Designing an antibody Fv against a Bacillales post-transcriptional regulator

The surface covered by this antibody Fv is a largely helical patch on a post-transcriptional regulator from Bacillales. It offers a tryptophan and a lysine, with an aspartate on one helix and further acidic residues where another helix runs into a loop. All structures and binding outcomes described here are computed predictions, not measurements.

Target sequence: MDMEGMSTAQLDENIQMMCNSKAEEFRLIGYENVTGKDIWNCVGSRYDKEGEPSLHKLVNDILSLKVTAFMNFMTISAYKGSTFD

Starting design: VH: QVQLVQSGAEVKKPGSSVKVSCKASGGTFSDYPINWVRQAPGQGLEWMGGILASYGRINYAQKFQGRVTITADKSTSTAYMELSSLRSEDTAVYYCARNLEKRFFSDGGMDVWGQGTTVTVSS VL: QSVLTQPPSASGTPGQRVTISCSGSSSNFEWLDINWYQQLPGTAPKLLIYDDNKRPSGVPDRFSGSKSGTSASLAISGLQSEDEADYYCAASYVIRPFVVFGGGIKLTVL

Here is the predicted structure of the unmutated complex.
């Protein structure tokens, strides 16, 4: 069954669950305070330049996200949020 | 700096349709979500739907599904909202608004708003 | 769709701090981005706070936002007469571009 057979709400819940699971994986290896929403923001940021992903690409990008790539994203995001005044 | 300029006020009869335009100038149009928000007299804000033209993605609030059509013309940097089967309770000011950030899966708030288009539905 | 609940009105005096609230009914409130809008009479809404607690350029730092559990708050410190307006919270779904507005709250400055 492809995208046509899954409700939008079911798809959203599945994506949230995958992101929450990835965040738990990172927490278990020592990266405290990682949330599923942080995972989503990290993965989704690449599509701002690459364009809309297929569902298969989106799922693979969430599941294969490495902690080093995630931490680099979090570091860059924190730097952009700081002020130098 | 981006500005959103909307079409002028409309007076319509019940059962008809209205199409409101929203033209962007001074920045990129198609890479940012454009939203339609209405406000009936003395009432709150109500999101109707939005479009991300570069990806062809259109989303409607459930309340308006089947009555609202949102489109965009990238060559003129103009978004459109058409509301059909008008009723007196559709009397409102209709706003278009652009999101602050061009994020594919998140919209980051609406920081640029059109001036509003008053639509009056009366017999 | 989710429902956002705001009290219908609030009041304060100049110089005071007021906090206005926005409560969600969704079990996934953590996954929402909460935005706050100010609407002066006869004008389009103005974005005050986005992504729960961030201020766009030009918004004074006496406006602050927070989110915890199933509730979000807008705090206004050093209340001024020009802060008299309607205030709306809005929830954006992170995964899909849907927006839900709260009912709005009329802030009166006495």

Numbering is sequential along each chain and follows no antibody convention. In the starting design, light-chain Trp31, Val94 and Ile95 and heavy-chain Phe105 gather around target Trp40. Light-chain Asp33 forms a salt bridge with target Lys37, as does light-chain Arg96 with target Asp12. Heavy-chain Tyr55 and Phe104 cover the loop around target Glu52. Each variant is made from and compared with the baseline, the best design so far, which at first is the starting design.

The first variant is light-chain Ile95Gly/Arg96Tyr, in CDR-L3. Ile95 rests against target Asp12, Ile15, Gln16 and Trp40, while Arg96 touches target Thr8 and pairs with Asp12. Predicted binding is reduced. The Fv shifts, Gly95 makes no lasting contact, and Tyr96 only grazes target Thr8 and Leu11. Lost hydrophobic packing and lost charge pairing are both plausible causes.

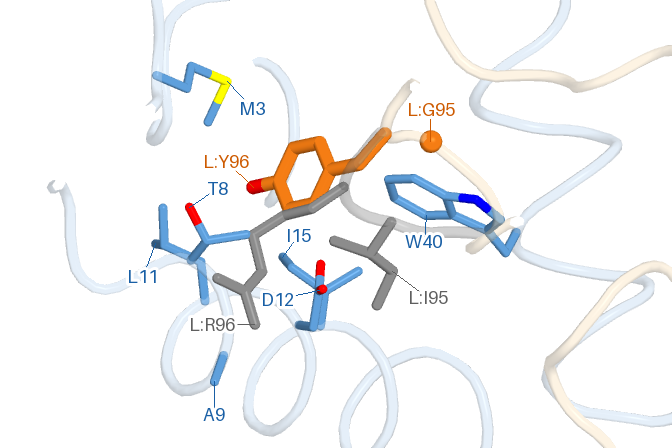
Light-chain Ile95Gly/Arg96Tyr, with old side chains gray, new ones orange, and target residues including Thr8, Asp12, Ile15 and Trp40 blue. In every panel, a dashed line is a polar contact in that particular model; the description keeps to bonds found in a majority of the models.

Heavy-chain Arg103Lys comes with light-chain Glu30Asp. Arg103, in CDR-H3, brushes target Asp48, and Glu30, in CDR-L1, brushes target Lys37. The modelled interaction gets stronger, and this variant becomes the baseline. Both new residues keep the same charge and marginal contact, while light-chain Trp31 gains a hydrogen bond to target Asn20. A small loop adjustment may be responsible, but neither replacement can be credited alone.

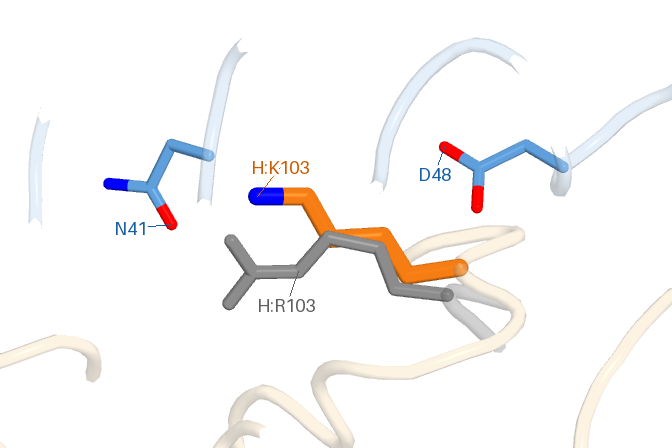
Heavy-chain Arg103Lys beside target Asn41 and Asp48.

The next variant combines heavy-chain Lys102Asn/Phe104Asn with light-chain Ile95Glu. Lys102 just reaches target Asp48, while Phe104 lies against target Tyr47, Gly51 and Glu52 and hydrogen-bonds through its backbone to Asp48. Ile95 touches the patch around target Ile15 and Trp40. Predicted binding is greatly reduced. The Fv cannot be placed reliably, so its new contacts are unknown. Making hydrophobic contact residues polar probably hurts, and target Asp12 may repel the glutamate.

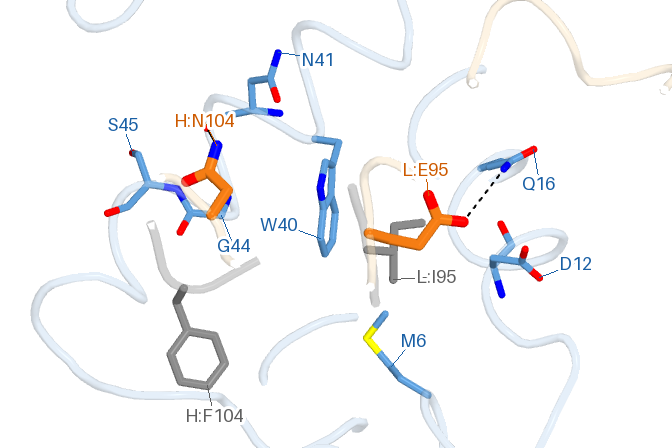
Light-chain Ile95Glu and heavy-chain Phe104Asn, with target residues including Asp12, Gln16, Trp40 and Gly44.

Heavy-chain Phe104Ile exchanges the ring lying against target Tyr47, Gly51 and Glu52 for a branched aliphatic side chain. Predicted binding is essentially unchanged, and the baseline stays. Isoleucine keeps those contacts and the backbone bond to target Asp48, and heavy-chain Arg57 gains a salt bridge with target Glu52. In this setting, another hydrophobic residue seems able to stand in for the ring.

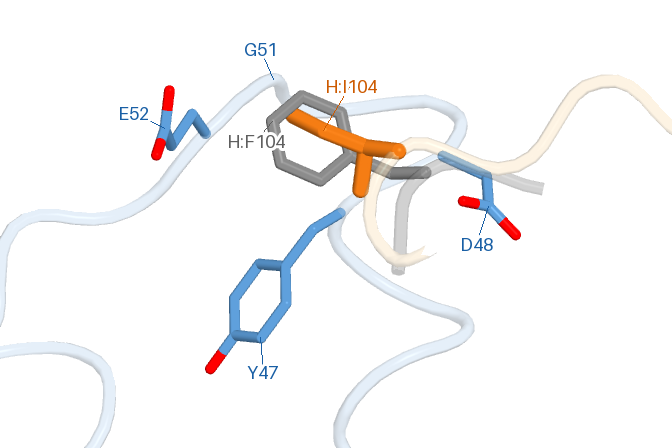
Heavy-chain Phe104Ile with target Tyr47, Asp48, Gly51 and Glu52.

Heavy-chain Phe105Tyr is tried with light-chain Asn28Leu/Arg96Gln. Phe105 sits among target Trp40, Tyr47 and Pro53, Asn28 hydrogen-bonds to target Gln16, and Arg96 pairs with target Asp12. The modelled interaction gets much weaker. No trustworthy arrangement of the complex emerges. A hydroxyl in a hydrophobic site, the removal of a hydrogen-bonding side chain and the loss of a positive charge could each contribute.

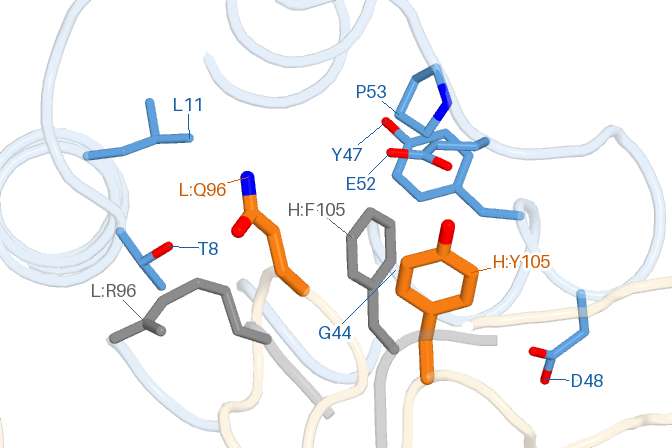
Heavy-chain Phe105Tyr and light-chain Arg96Gln, with target residues including Thr8, Leu11, Tyr47 and Pro53.

Heavy-chain Tyr55His/Lys102Pro is combined with light-chain Trp31Phe. Tyr55, in CDR-H2, hydrogen-bonds to the backbone of target Asp48 and Lys49, and Lys102 skims Asp48. Trp31 covers target Gln16, Cys19, Gly36, Lys37 and Trp40 and bonds to Asn20. Predicted binding is improved, and all three replacements enter the baseline. His55 keeps the bond to target Asp48 and touches Glu50 and Gly51, while Pro102 stays peripheral. Phe31 covers much the same patch as before, and light-chain Val94 gains contact with target Lys37, although light-chain Ile95 loses target Asp12. The smaller rings may fit better, or proline may stiffen CDR-H3, but these effects cannot be separated.

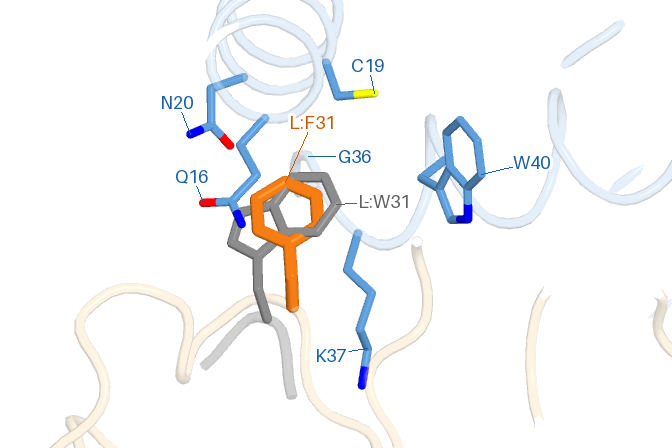
Light-chain Trp31Phe with target Gln16, Cys19, Asn20, Gly36, Lys37 and Trp40.

Light-chain Val99Ile enlarges a CDR-L3 residue that has no persistent contact with the target. The modelled interaction gets weaker. Ile99 makes none either, but light-chain Tyr93 loses its contact with target Asp12 and its hydrogen bond to Gln16, and light-chain Val94 loses target Lys37. The extra bulk probably acts indirectly, by altering the loop's shape.

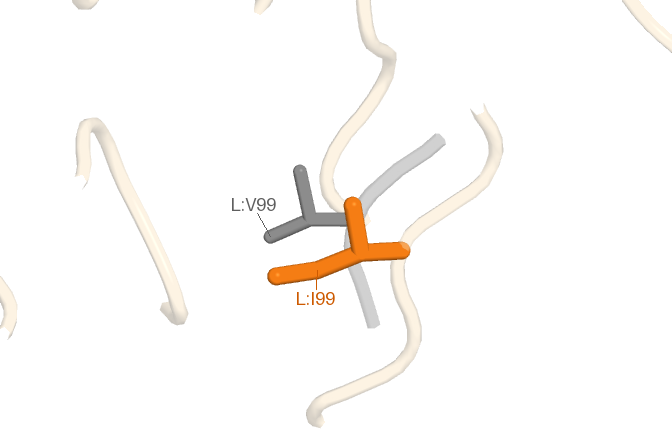
Light-chain Val99Ile, with no target residue near enough to draw.

Heavy-chain Phe104Met is paired with light-chain Arg96Glu. Phe104 now touches target Gly51 and Glu52, and Arg96 still pairs with target Asp12. Predicted binding is sharply reduced. Met104 preserves the local contacts, whereas Glu96 touches target Thr8 but forms no salt bridge, and light-chain hydrogen bonds to target Gln16 and Lys37 disappear. Placing a negative charge near an aspartate is a likely cause, though methionine may share the blame.

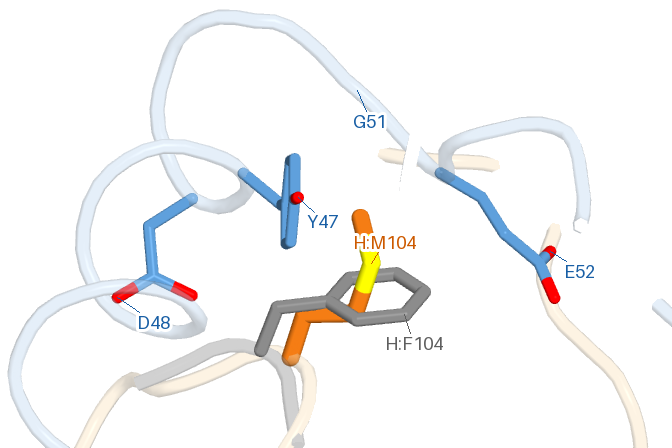
Heavy-chain Phe104Met with target Tyr47, Asp48, Gly51 and Glu52.

Light-chain Phe31Ile/Arg96Gln changes both the ring covering target Gln16, Cys19, Asn20, Gly36 and Lys37 and the charge partner of target Asp12. The result is a weaker modelled interaction. The Fv moves, leaving Ile31 against target Glu13 and Gln96 hydrogen-bonded to target Thr8. These contacts apparently fail to make up for a broad aromatic face and a salt bridge.

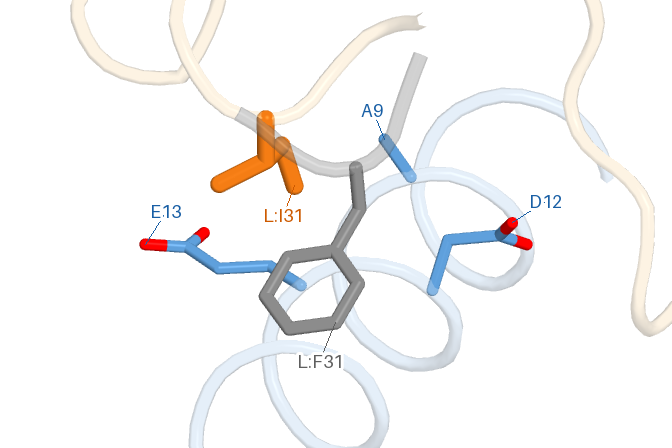
Light-chain Phe31Ile, with the old binder overlaid on the new pose, near target Ala9, Asp12 and Glu13.

Heavy-chain Phe104Ile is now made on the current baseline, where the ring meets target Gly51 and Glu52 and the backbone bonds to Asp48. Predicted binding is greatly reduced. Ile104 makes the same contacts as in its earlier appearance, but heavy-chain His55 loses its bond to target Asp48, and light-chain Tyr93 lets go of target Asp12 and Gln16. The replacements adopted in between seem to have made the ring more important, so tolerance on one baseline need not carry over to another.

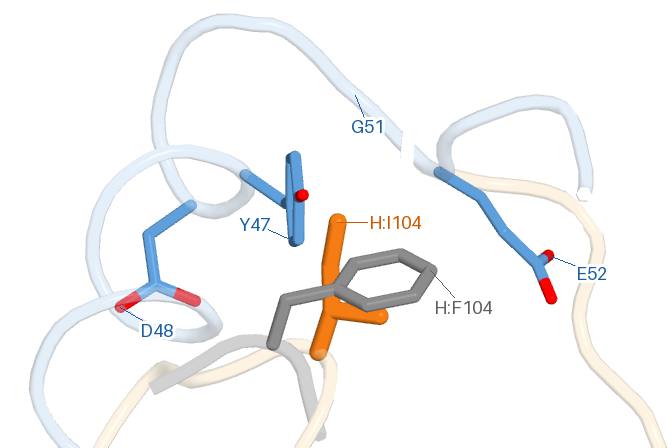
Heavy-chain Phe104Ile beside target Tyr47, Asp48, Gly51 and Glu52.

Light-chain Ile95Phe puts a ring where isoleucine meets target Ile15, Gln16 and Trp40. The modelled interaction weakens. Phe95 keeps these neighbours and adds target Asp12, but light-chain Tyr93 loses its bond to target Gln16, and light-chain Val94 loses target Lys37. The larger side chain may gain its contact by displacing the rest of the loop.

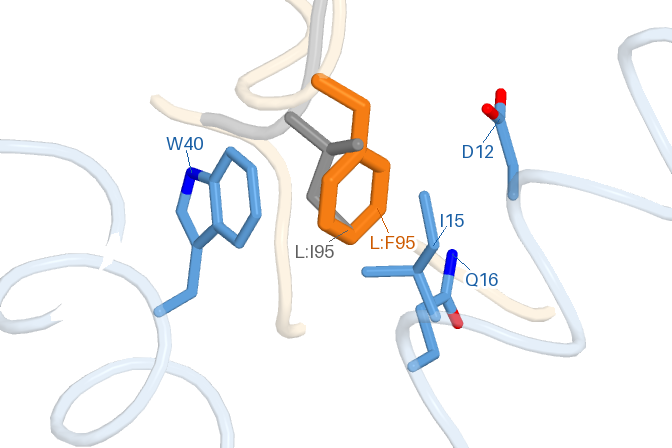
Light-chain Ile95Phe with target Asp12, Ile15, Gln16 and Trp40.

Light-chain Ile95Thr offers the same patch of target Ile15, Gln16 and Trp40 a smaller, polar side chain. Predicted binding is reduced. Thr95 hydrogen-bonds to target Asp12 and still touches Ile15 and Trp40, while light-chain Tyr93 loses target Asp12 and Gln16. The new bond probably does not repay those losses and the smaller hydrophobic surface.

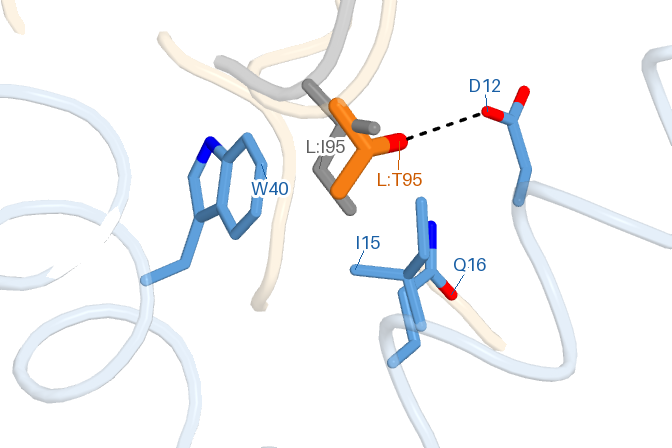
Light-chain Ile95Thr with target Asp12, Ile15, Gln16 and Trp40.

Heavy-chain Leu100Pro comes with light-chain Arg96Gly. Leu100 has no stable target contact, whereas Arg96 touches target Thr8 and pairs with Asp12. The modelled interaction gets far weaker. Neither new residue engages the target, the Fv shifts, and heavy-chain His55 and Phe104 both lose target Gly51. The missing salt bridge probably matters, and proline may also distort CDR-H3.

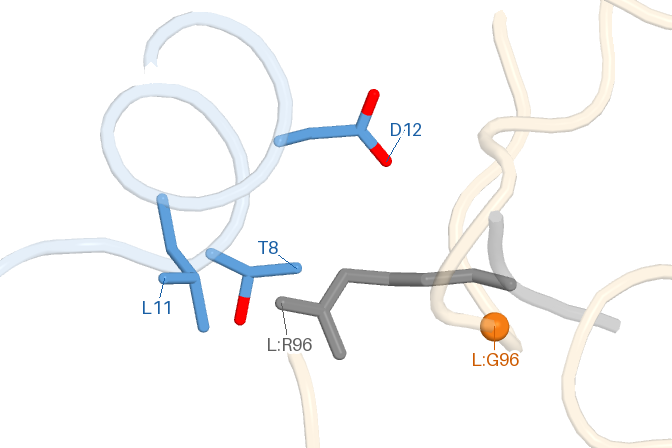
Light-chain Arg96Gly with target Thr8, Leu11 and Asp12.

Light-chain Leu32Trp enlarges a CDR-L1 residue that hydrogen-bonds to target Lys37 through its backbone. Predicted binding is improved, and the variant becomes the baseline. Trp32 keeps that bond and adds no contact, so the contacts do not explain the gain. One possibility is that the large ring steadies its own loop.

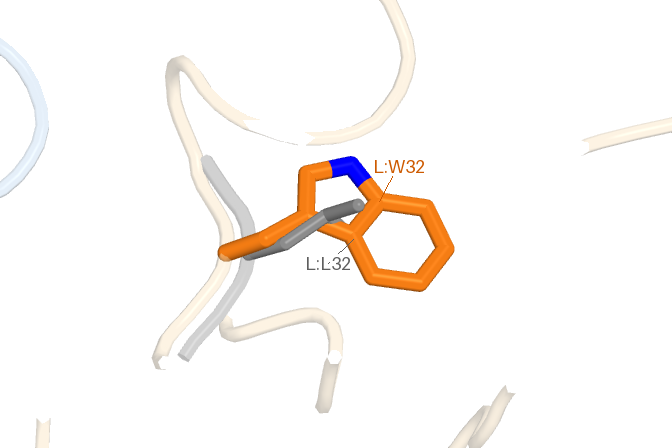
Light-chain Leu32Trp, with no target residue near enough to draw.

Light-chain Ile95Leu moves the branch point of the side chain facing target Ile15, Gln16 and Trp40. Predicted binding is about the same, and the baseline keeps isoleucine. Leu95 holds target Ile15 and Trp40 and trades Gln16 for Asp12. Together with the phenylalanine and threonine results, this suggests that size and hydrophobicity matter more here than exact shape.

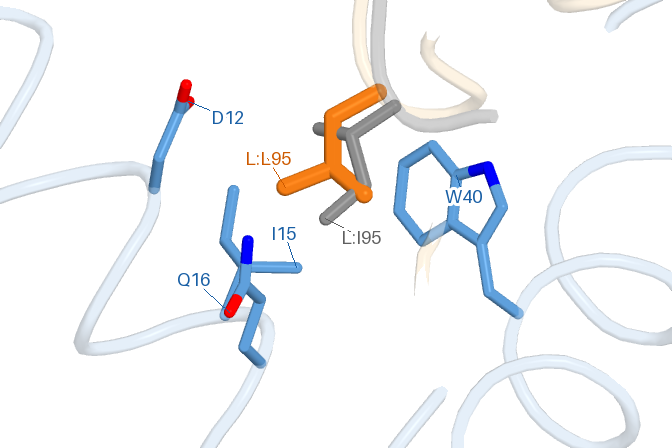
Light-chain Ile95Leu with target Asp12, Ile15, Gln16 and Trp40.

Light-chain Phe98Asp places a charge at a CDR-L3 position with no consistent target contact. Predicted binding is effectively unchanged, and the replacement is not kept. Asp98 also stays clear of the target, which may be why such a large chemical change has little effect.

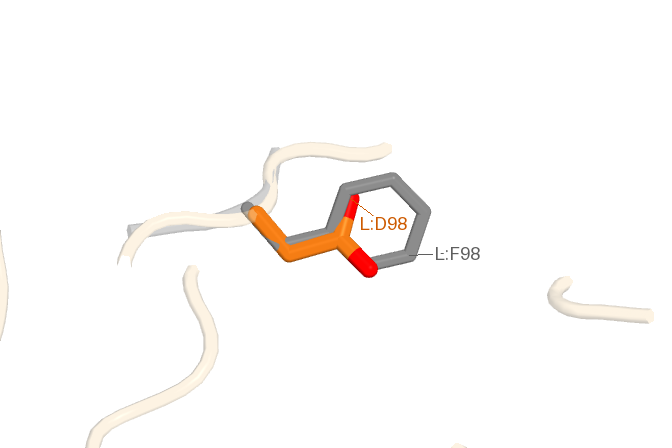
Light-chain Phe98Asp, with no target residue near enough to draw.

The best design overall carries heavy-chain Tyr55His/Lys102Pro/Arg103Lys and light-chain Glu30Asp/Trp31Phe/Leu32Trp. Its predicted binding is greatly improved over the start, and its interface is modelled with confidence.

Final design: VH: QVQLVQSGAEVKKPGSSVKVSCKASGGTFSDYPINWVRQAPGQGLEWMGGILASHGRINYAQKFQGRVTITADKSTSTAYMELSSLRSEDTAVYYCARNLEPKFFSDGGMDVWGQGTTVTVSS VL: QSVLTQPPSASGTPGQRVTISCSGSSSNFDFWDINWYQQLPGTAPKLLIYDDNKRPSGVPDRFSGSKSGTSASLAISGLQSEDEADYYCAASYVIRPFVVFGGGIKLTVL

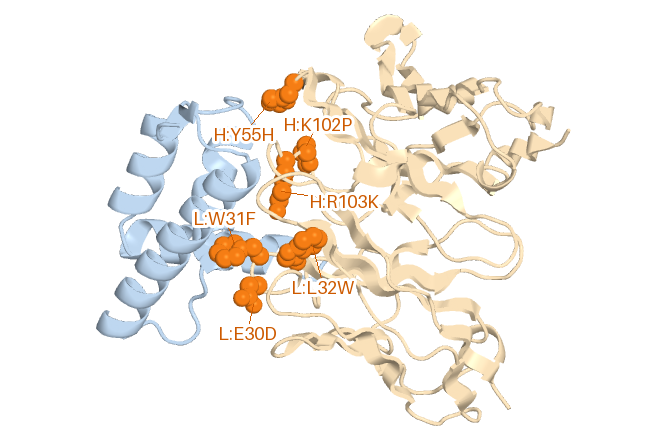
The whole final complex, with the target pale blue, the binder pale orange, and side chains that differ from the start as orange spheres.

The predictions favor a binder that surrounds target Trp40 with hydrophobic side chains: heavy-chain Phe105, light-chain Val94, an aromatic ring at light-chain position 31, and isoleucine or leucine at light-chain position 95. They also favor complementary charges, with light-chain Arg96 facing target Asp12 and light-chain Asp33 and Asp52 facing target Lys37. Every variant lacking that arginine fares worse, although each carries other replacements too. Around target Asp48, Gly51 and Glu52, the preferred combination is heavy-chain His55 with Phe104. Tryptophan is favored over leucine at light-chain position 32, even though its contact is through the backbone.

The predictions argue against a polar or bulky residue at light-chain position 95, against removing or reversing the charge at light-chain position 96, and against giving up the heavy-chain Phe104 ring in the final setting. They also discourage disturbing CDR-L3 indirectly, since the hydrogen bond from light-chain Tyr93 to target Gln16 disappears in many variants with reduced predicted binding, even when the replaced position keeps its own contacts.